A tryptophan stands out in a loop of the target, a thioredoxin domain-containing protein from a viral metagenome. It comes just before the CGHC motif, and the starting binder, a nanobody, gathers several side chains around it. All structures and binding outcomes here are computational estimates, and none has been measured.

Target: MKYHRGTEKQKSSKPITIGLVYAEWCGHCQALKPEWEKLKETLSKNKKCNIFEVEDSDVNKDAKLKSVGKKINGGSIQVNGFPTLFKILNGNVEYYNGERTFDALLKWANRTFSYGGKTRKNRRNQVTRKNRV

Starting nanobody: QVQLQESGGGLVQAGGSLRLSCAASERISGGYVIGWFRQAPGREREFLAQINWRDGSTYYAESVKDRTTISRDNAKNTVYLEMNNLNADDTGIYFCAARRYNPRQYEYEFIYWGQGTQVTVSS

The predicted pose of the binder on its target:
């Protein structure tokens, strides 16, 4: 059992991470881009949000996903297609499947989980990447 | 299972053109998108172009779109890539690949890949 060290507040451990995994060739990613750019600009002013993004062909994609996934209790970021939009909050990951407008994304990004005053529970996530040809 | 075979590679002079073919081992259904990629030694695999088999719609990587054409021949079950004004940076192995089309929320990964064909541009 780990103790919290009082009221430690770390700028690099912002409570919310909003992430995007995308591919250059992906039509849905291209359609998302203007909405995502507005979201990034808005959230860059939010001291509680960290923004993550990685392109499918990035040689460091797996390392970047592993690093950001350390914020998830007992799990990792699962990518099965593009775009993959996710939020990490309090050790839990949530994947976004709603409307890809700036307004809808912003509401989702700002929404926080509630655990009723109890301790956070671990969330199971599977690391899965389909085999390539 | 879709099997893909590239052909048409070889040595090309700088400033010249290439025309590659990608033949499928069985008829491609309207549910596939066919793409072309390339990879130079020690570099990331680079997307070039794709074509939706059903409606013929295309998308090109910005870096090559002004000199590249992707097309299909339904009767021959074949997709073509043409690229003009080649230079040494175009040297590499060219792959065709296929993925399922999804019009709704996300694009599937390219999962069927050909063996590749070498293109070498001499300067």
């Amino acid at each position: 059992m780990k103790y919290h060290r009082g009221t430690e507040k770390q700028k690099s451990s912002k409570p919310i991470t909003i992430g995007l995994v995308y591919a250059e060739w992906c039509g849905h990613c291209q359609a998302l881009k203007p909405e995502w750019e507005k979201l990034k600009e808005t959230l860059s002013k939010n001291k509680k949000c960290n923004i993550f993004e990685v392109e499918d062909s990035d040689v460091n994609k797996d390392a970047k996903l592993k690093s950001v996934g350390k914020k998830i209790n007992g799990g990792s970021i699962q990518v099965n297609g593009f775009p993959t939009l996710f939020k990490i909050l309090n050790g839990n990951v949530e994947y976004y499947n709603g409307e890809r407008t700036f307004d809808a994304l912003l509401k989702w990004a700002n929404r926080t989980f509630s655990y009723g005053g109890k301790t956070r529970k671990n969330r199971r996530n599977q690391v899965t990447r389909k085999n390539r040809v | 299972q879709v099997q893909l075979q590239e052909s048409g590679g070889g040595l090309v002079q700088a400033g010249g053109s290439l025309r590659l073919s990608c033949a499928a081992s069985e008829r491609i259904s309207g549910g596939y998108v066919i793409g072309w990629f390339r990879q130079a030694p020690g570099r990331e695999r680079e997307f070039l172009a794709q074509i939706n088999w059903r409606d013929g719609s295309t998308y090109y990587a910005e870096s090559v779109k002004d000199r590249t054409t992707i097309s299909r021949d339904n009767a021959k079950n074949t997709v073509y890539l043409e690229m003009n004004n080649l230079n040494a940076d175009d040297t590499g192995i060219y792959f065709c690949a296929a993925r399922r089309y999804n019009p709704r929320q996300y694009e599937y990964e390219f999962i069927y890949w050909g063996q590749g064909t070498q293109v070498t541009v001499s300067s």

Numbering runs sequentially along each chain and follows no antibody scheme, and the tryptophan is target W25. Every swap is made in the nanobody, on the current lead, which is at first the starting design.

## Design 1

I111 in CDR3 has no steady contact with the target. What does trimming it by one carbon, I111V, do?

Result: By the model, binding is about as likely as before, and the swap is not kept. Valine makes no steady contact either, which probably explains the indifference.

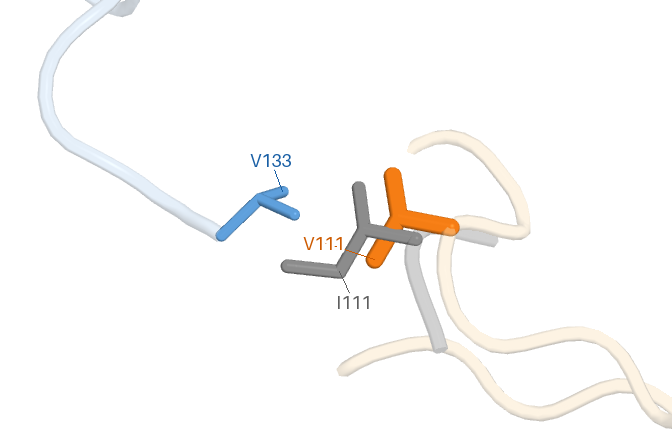
I111V is shown with target V133, with the old side chain in gray, the new one in orange and the target in blue. In every panel, a dashed line is a polar contact in that particular model; the text counts only contacts that most of the models share.

## Design 2

Y59 in CDR2 rests against target W25 and Q30 and hydrogen-bonds to Q30, while F110 in CDR3 also lies against W25. How does Y59H+F110Q fare?

Result: The model rates it less likely to bind, so the lead stands. Its placement is too uncertain to show new contacts, but replacing two large rings with smaller polar groups may leave W25 poorly covered.

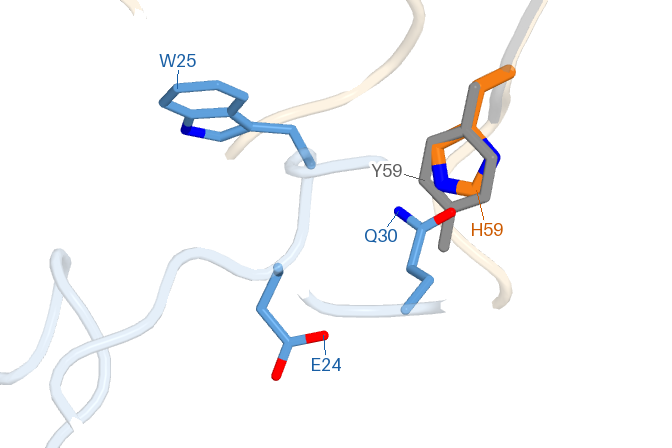
Y59H is overlaid on the earlier pose beside target E24, W25 and Q30.

## Design 3

Y59 meets target W25 and Q30, whereas Y108 in CDR3 only grazes W25. What follows from Y59D+Y108Q?

Result: Predicted binding becomes less likely, and both swaps are dropped. No reliable pose emerges. A short, negative aspartate may suit the neighbourhood of target E24 and W25 poorly, though losing the ring at 108 could also matter.

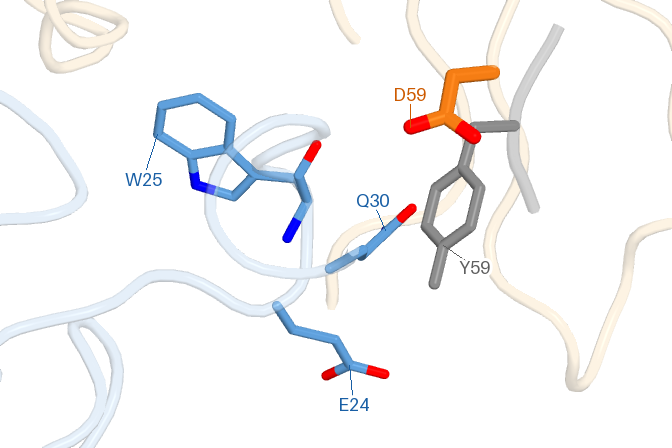
Y59D appears with target E24, W25 and Q30.

## Design 4

E107 in CDR3 lies against target W25, C26 and H28, and its backbone hydrogen-bonds to that of target F82. What happens when E107Q removes its charge?

Result: The modelled chance of binding hardly moves, and E107 stays. The charge seems dispensable in this lead, although glutamine's contacts cannot be assigned with confidence.

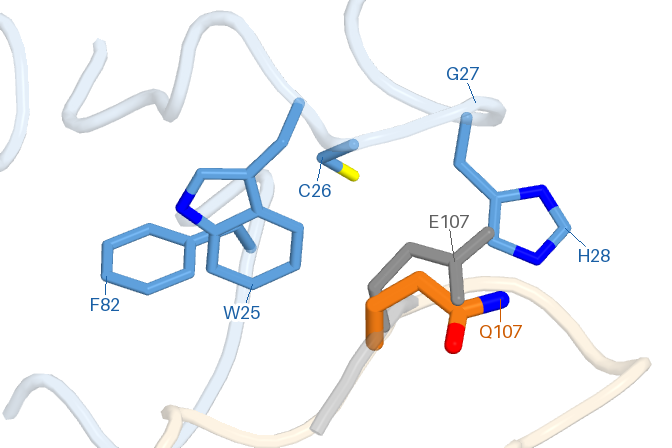
E107Q is drawn with target W25, C26, G27, H28 and F82.

## Design 5

Y59 and F110 both touch target W25, and Y59 also bonds to target Q30. Can two amides, Y59N+F110Q, take their places?

Result: This design is less likely to bind, by the model, and is set aside without a dependable pose. Lost aromatic surface is again a plausible cause. Since Design 2 shares F110Q, that swap could account for both outcomes, but it is not tested alone.

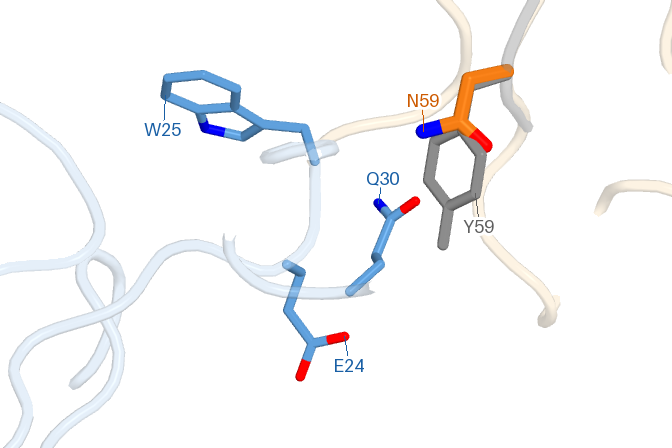
Y59N is laid onto the earlier pose with target E24, W25 and Q30.

## Design 6

Q50 in CDR2 hydrogen-bonds to the backbone of target W25. What is the effect of Q50A?

Result: The model finds binding less likely, so Q50 remains. The new arrangement is uncertain, but alanine's methyl group cannot form that hydrogen bond, which is the probable cost.

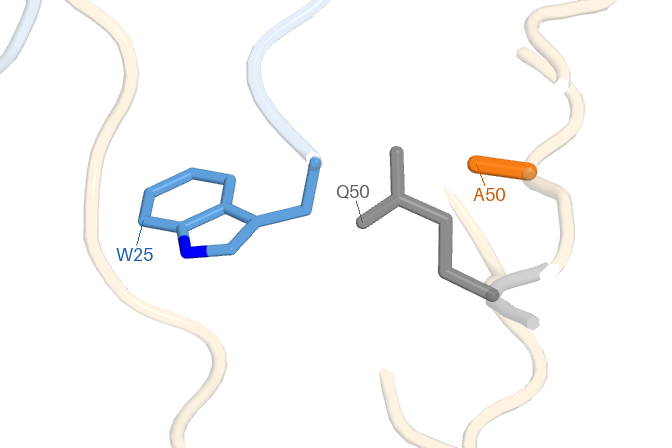
Q50A is shown beside target W25.

## Design 7

R99 in CDR3 leans on target W25. How does the design respond to R99G?

Result: It is predicted to be less likely to bind and is discarded. With no trustworthy pose, the reason is an inference: glycine offers the tryptophan no side chain and may also loosen the loop.

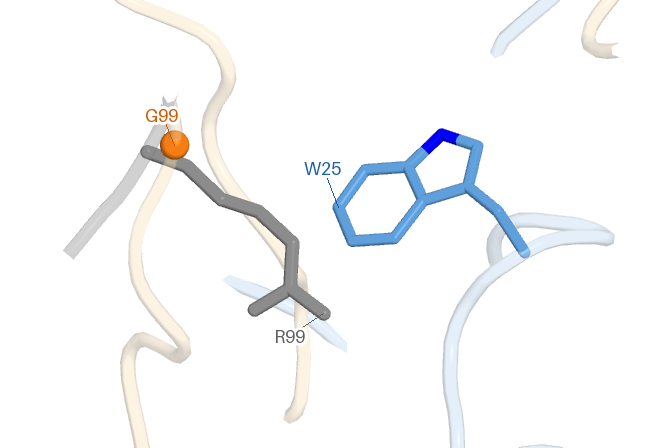
R99G is overlaid on the earlier pose next to target W25.

## Design 8

E107 sits against target W25, C26 and H28, with a backbone bond to F82. What does an aromatic ring do there, in E107F?

Result: Binding is less likely in the model, and the lead is unchanged. The complex cannot be placed reliably. Because neutral glutamine is tolerated, the ring's bulk or lack of polarity is a likelier cause than the lost charge.

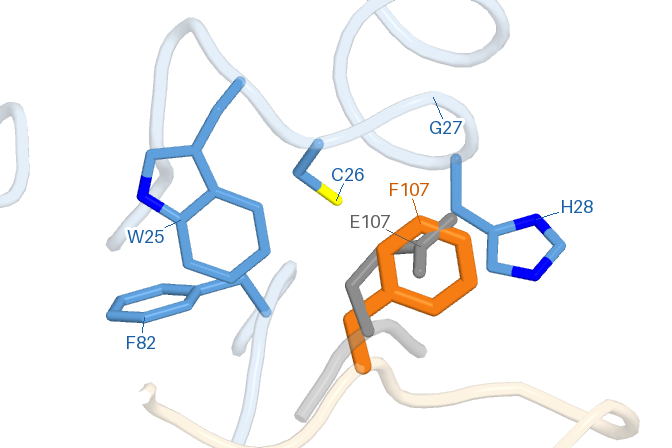
E107F appears among target W25, C26, G27, H28 and F82.

## Design 9

Y59 contacts target W25 and Q30, and E109 in CDR3 rests on target F82. What comes of Y59R+E109P?

Result: By the model, this design is far more likely to bind, and it becomes the current lead. R59 keeps the contact with W25 but loses those with Q30, and P109 still rests on F82. Proline may stiffen CDR3 while offering that ring a nonpolar surface, and arginine may cover W25 better than the shorter residues tried at 59. Neither swap can be credited alone.

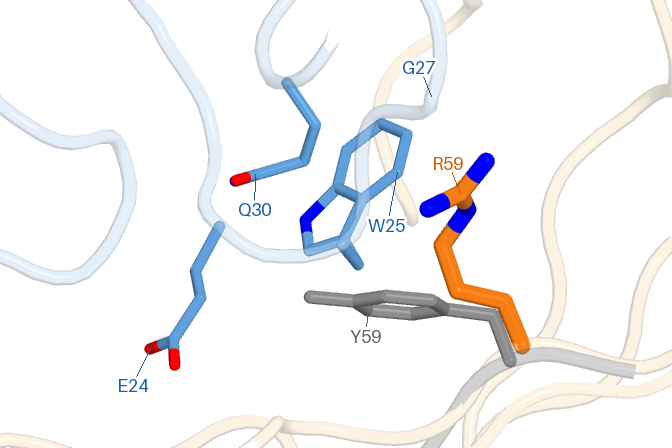
Y59R is drawn with target E24, W25, G27 and Q30.

## Design 10

R54 in CDR2 has no steady target contact, while E107 still meets target W25, C26, H28 and F82. Does R54S+E107D change the outlook?

Result: The predicted likelihood of binding stays about level, and neither swap is kept. D107 retains glutamate's contacts and adds hydrogen bonds to the backbone of target G27 and H28. The contacts do not explain why these bonds bring no net gain.

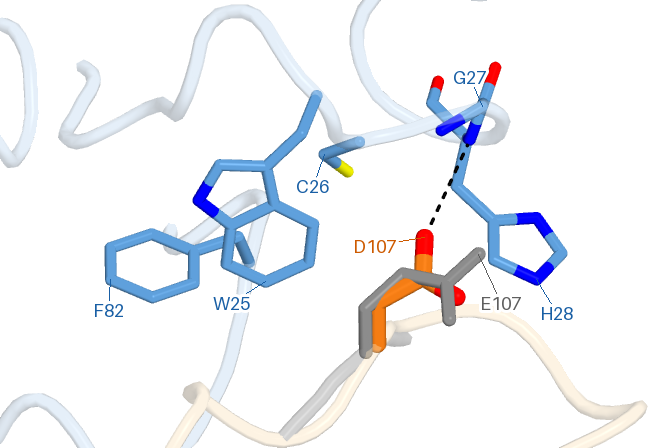
E107D is shown with target W25, C26, G27, H28 and F82.

## Design 11

In CDR3, R99 lies against target W25 and P109 against target F82. How does R99K+P109L compare with the current lead?

Result: The model makes it far less likely to bind, so both swaps are rejected. No pose is dependable. Lysine keeps the charge but lacks arginine's flat guanidinium group, which suits aromatic faces, and leucine lacks proline's backbone restraint. Either loss, or both, could be responsible.

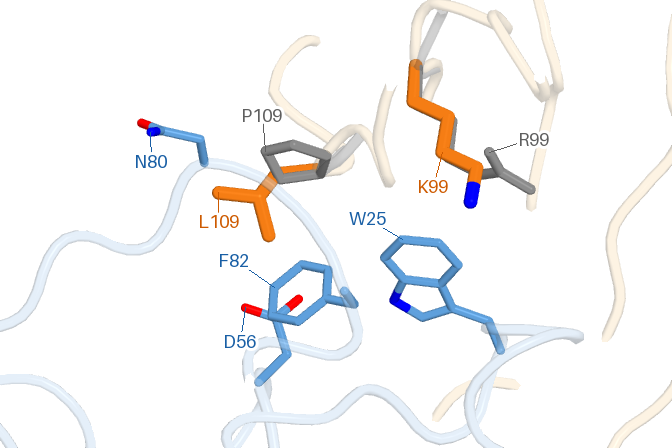
R99K+P109L is laid onto the earlier pose with target W25, D56, N80 and F82.

## Design 12

In the current lead, Y106 in CDR3 only brushes target H28, G81, F82 and P83. What happens when Y106F removes its hydroxyl?

Result: The design is about equally likely to bind, by the model, and Y106 stays. F106 settles against target N80 and G81, suggesting that the ring can find other contacts and that the hydroxyl adds little here.

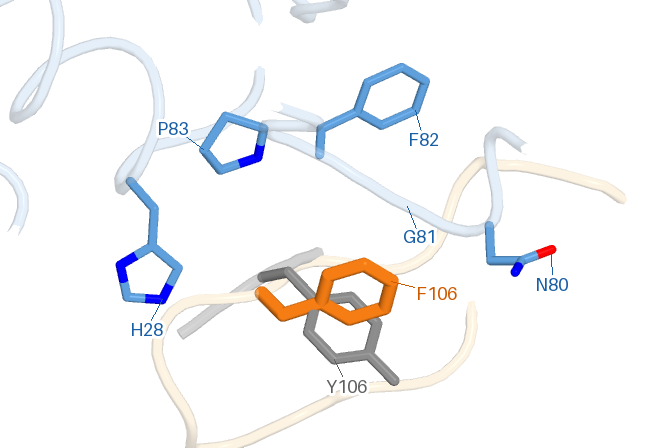
Y106F appears with target H28, N80, G81, F82 and P83.

## Design 13

F110 in CDR3 presses against target W25. What does a smaller, more polar ring do, in F110H?

Result: Binding becomes more likely by the model, making this the current lead. H110 still touches W25, while binder R59 gains contact with target Q30, and binder Y108 with target N80 and G81. Histidine may preserve a ring against the tryptophan while letting other side chains settle closer.

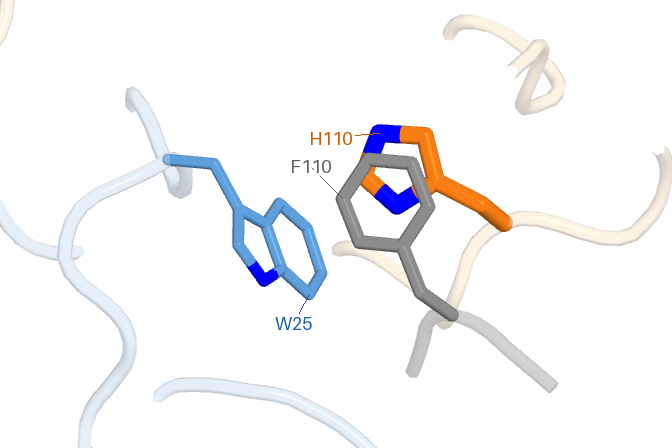
F110H is shown beside target W25.

## Design 14

Y32 in CDR1 makes no steady target contact. E107 touches target W25, C26 and H28, keeps its backbone bond to F82, and now also hydrogen-bonds to the backbone of G27 and H28. What does Y32L+E107D bring?

Result: The model judges it more likely to bind, and it takes over as the current lead. L32 has no steady contact and D107 repeats glutamate's, so the contacts leave the gain unexplained. A shorter acid might sit more firmly against the start of the target helix, where backbone NH groups welcome negative charge. Yet Design 10 includes E107D without a gain, so Y32L or the changed background may matter.

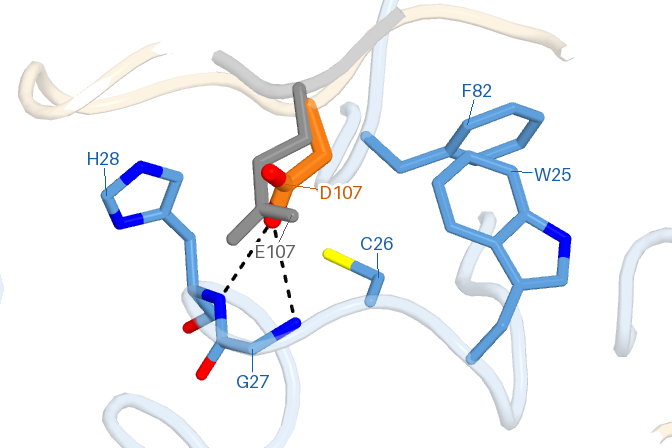
E107D is drawn among target W25, C26, G27, H28 and F82.

## Design 15

Q105 in CDR3 hydrogen-bonds to the backbone of target G98, lies against target R100, and bonds to R100 through its own backbone. What follows from Q105T?

Result: This design is far less likely to bind, by the model, and Q105 is retained. T105 keeps only the backbone bond to R100, and the nanobody shifts. Binder Y106 gains contact with target G81 and F82, and binder I111 with W25, but framework E44 leaves target D58 and V59. Threonine is probably too short to reach G98, a link that may help hold the nanobody's orientation.

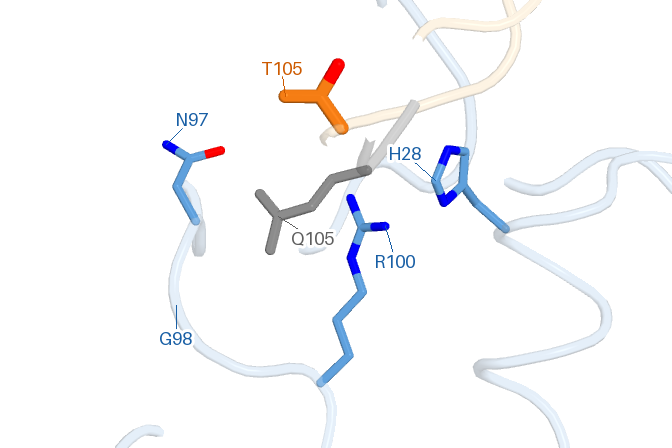
Q105T appears with target H28, N97, G98 and R100.

## Design 16

N52 in CDR2 has no steady target contact, and R104 in CDR3 hydrogen-bonds to target H28 through its own backbone. How does N52R+R104Y fare?

Result: Predicted binding is far less likely, and the lead holds. The variant has no reliable pose, and the old contacts do not explain so large a loss. Crowding at 52 or a change in the shape of CDR3 is possible.

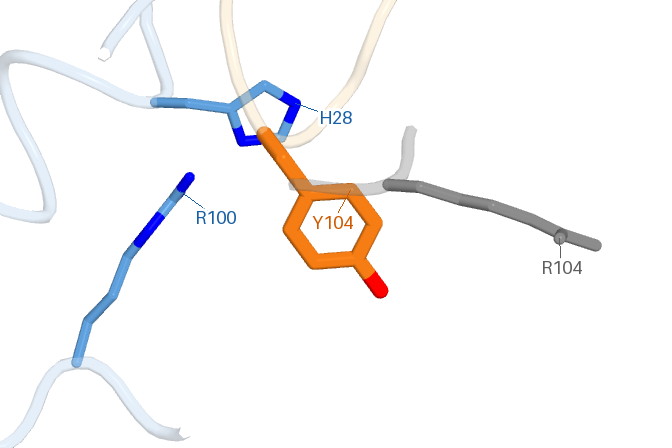
R104Y is overlaid on the earlier pose with target H28 and R100.

## What the target asks of a binder

The best design overall is Design 14, which carries Y32L+Y59R+E107D+E109P+F110H. By the model, it is far more likely to bind than the start, and its interface is predicted with confidence.

Final nanobody: QVQLQESGGGLVQAGGSLRLSCAASERISGGLVIGWFRQAPGREREFLAQINWRDGSTRYAESVKDRTTISRDNAKNTVYLEMNNLNADDTGIYFCAARRYNPRQYDYPHIYWGQGTQVTVSS

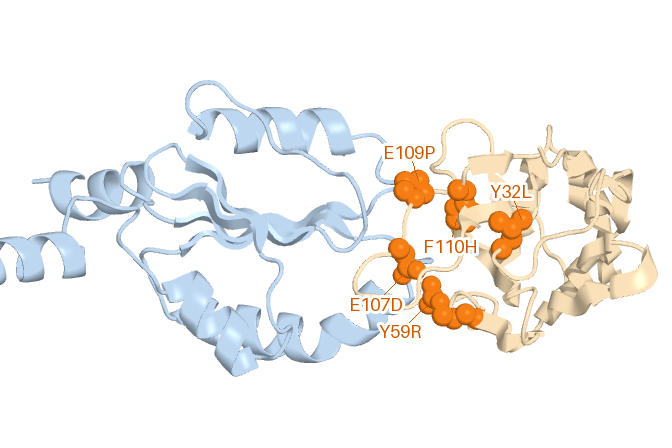
The final complex shows the target in pale blue and the binder in pale orange, with side chains that differ from the start as orange spheres.

The predictions favor surrounding target W25 with rings and long, flat-ended side chains: binder F37 and F47 from the framework, together with R59, R99 and H110. They also favor polar groups that reach the target's backbone, as Q50 does at W25, R59 at E24 and W25, and Q105 at G98. Binder position 107 suits a modest polar residue, with aspartate bonding to the backbone of target G27 and H28. Proline at 109 provides a rigid, nonpolar partner for target F82, though its benefit cannot be separated from that of R59.

The predictions argue against stripping the side chain from binder position 50 or 99, shortening 105, or putting a bulky ring at 107. With less certainty, because these swaps come in pairs, they also disfavor short polar residues at 59, glutamine at 108 or 110, and the combinations R99K+P109L and N52R+R104Y.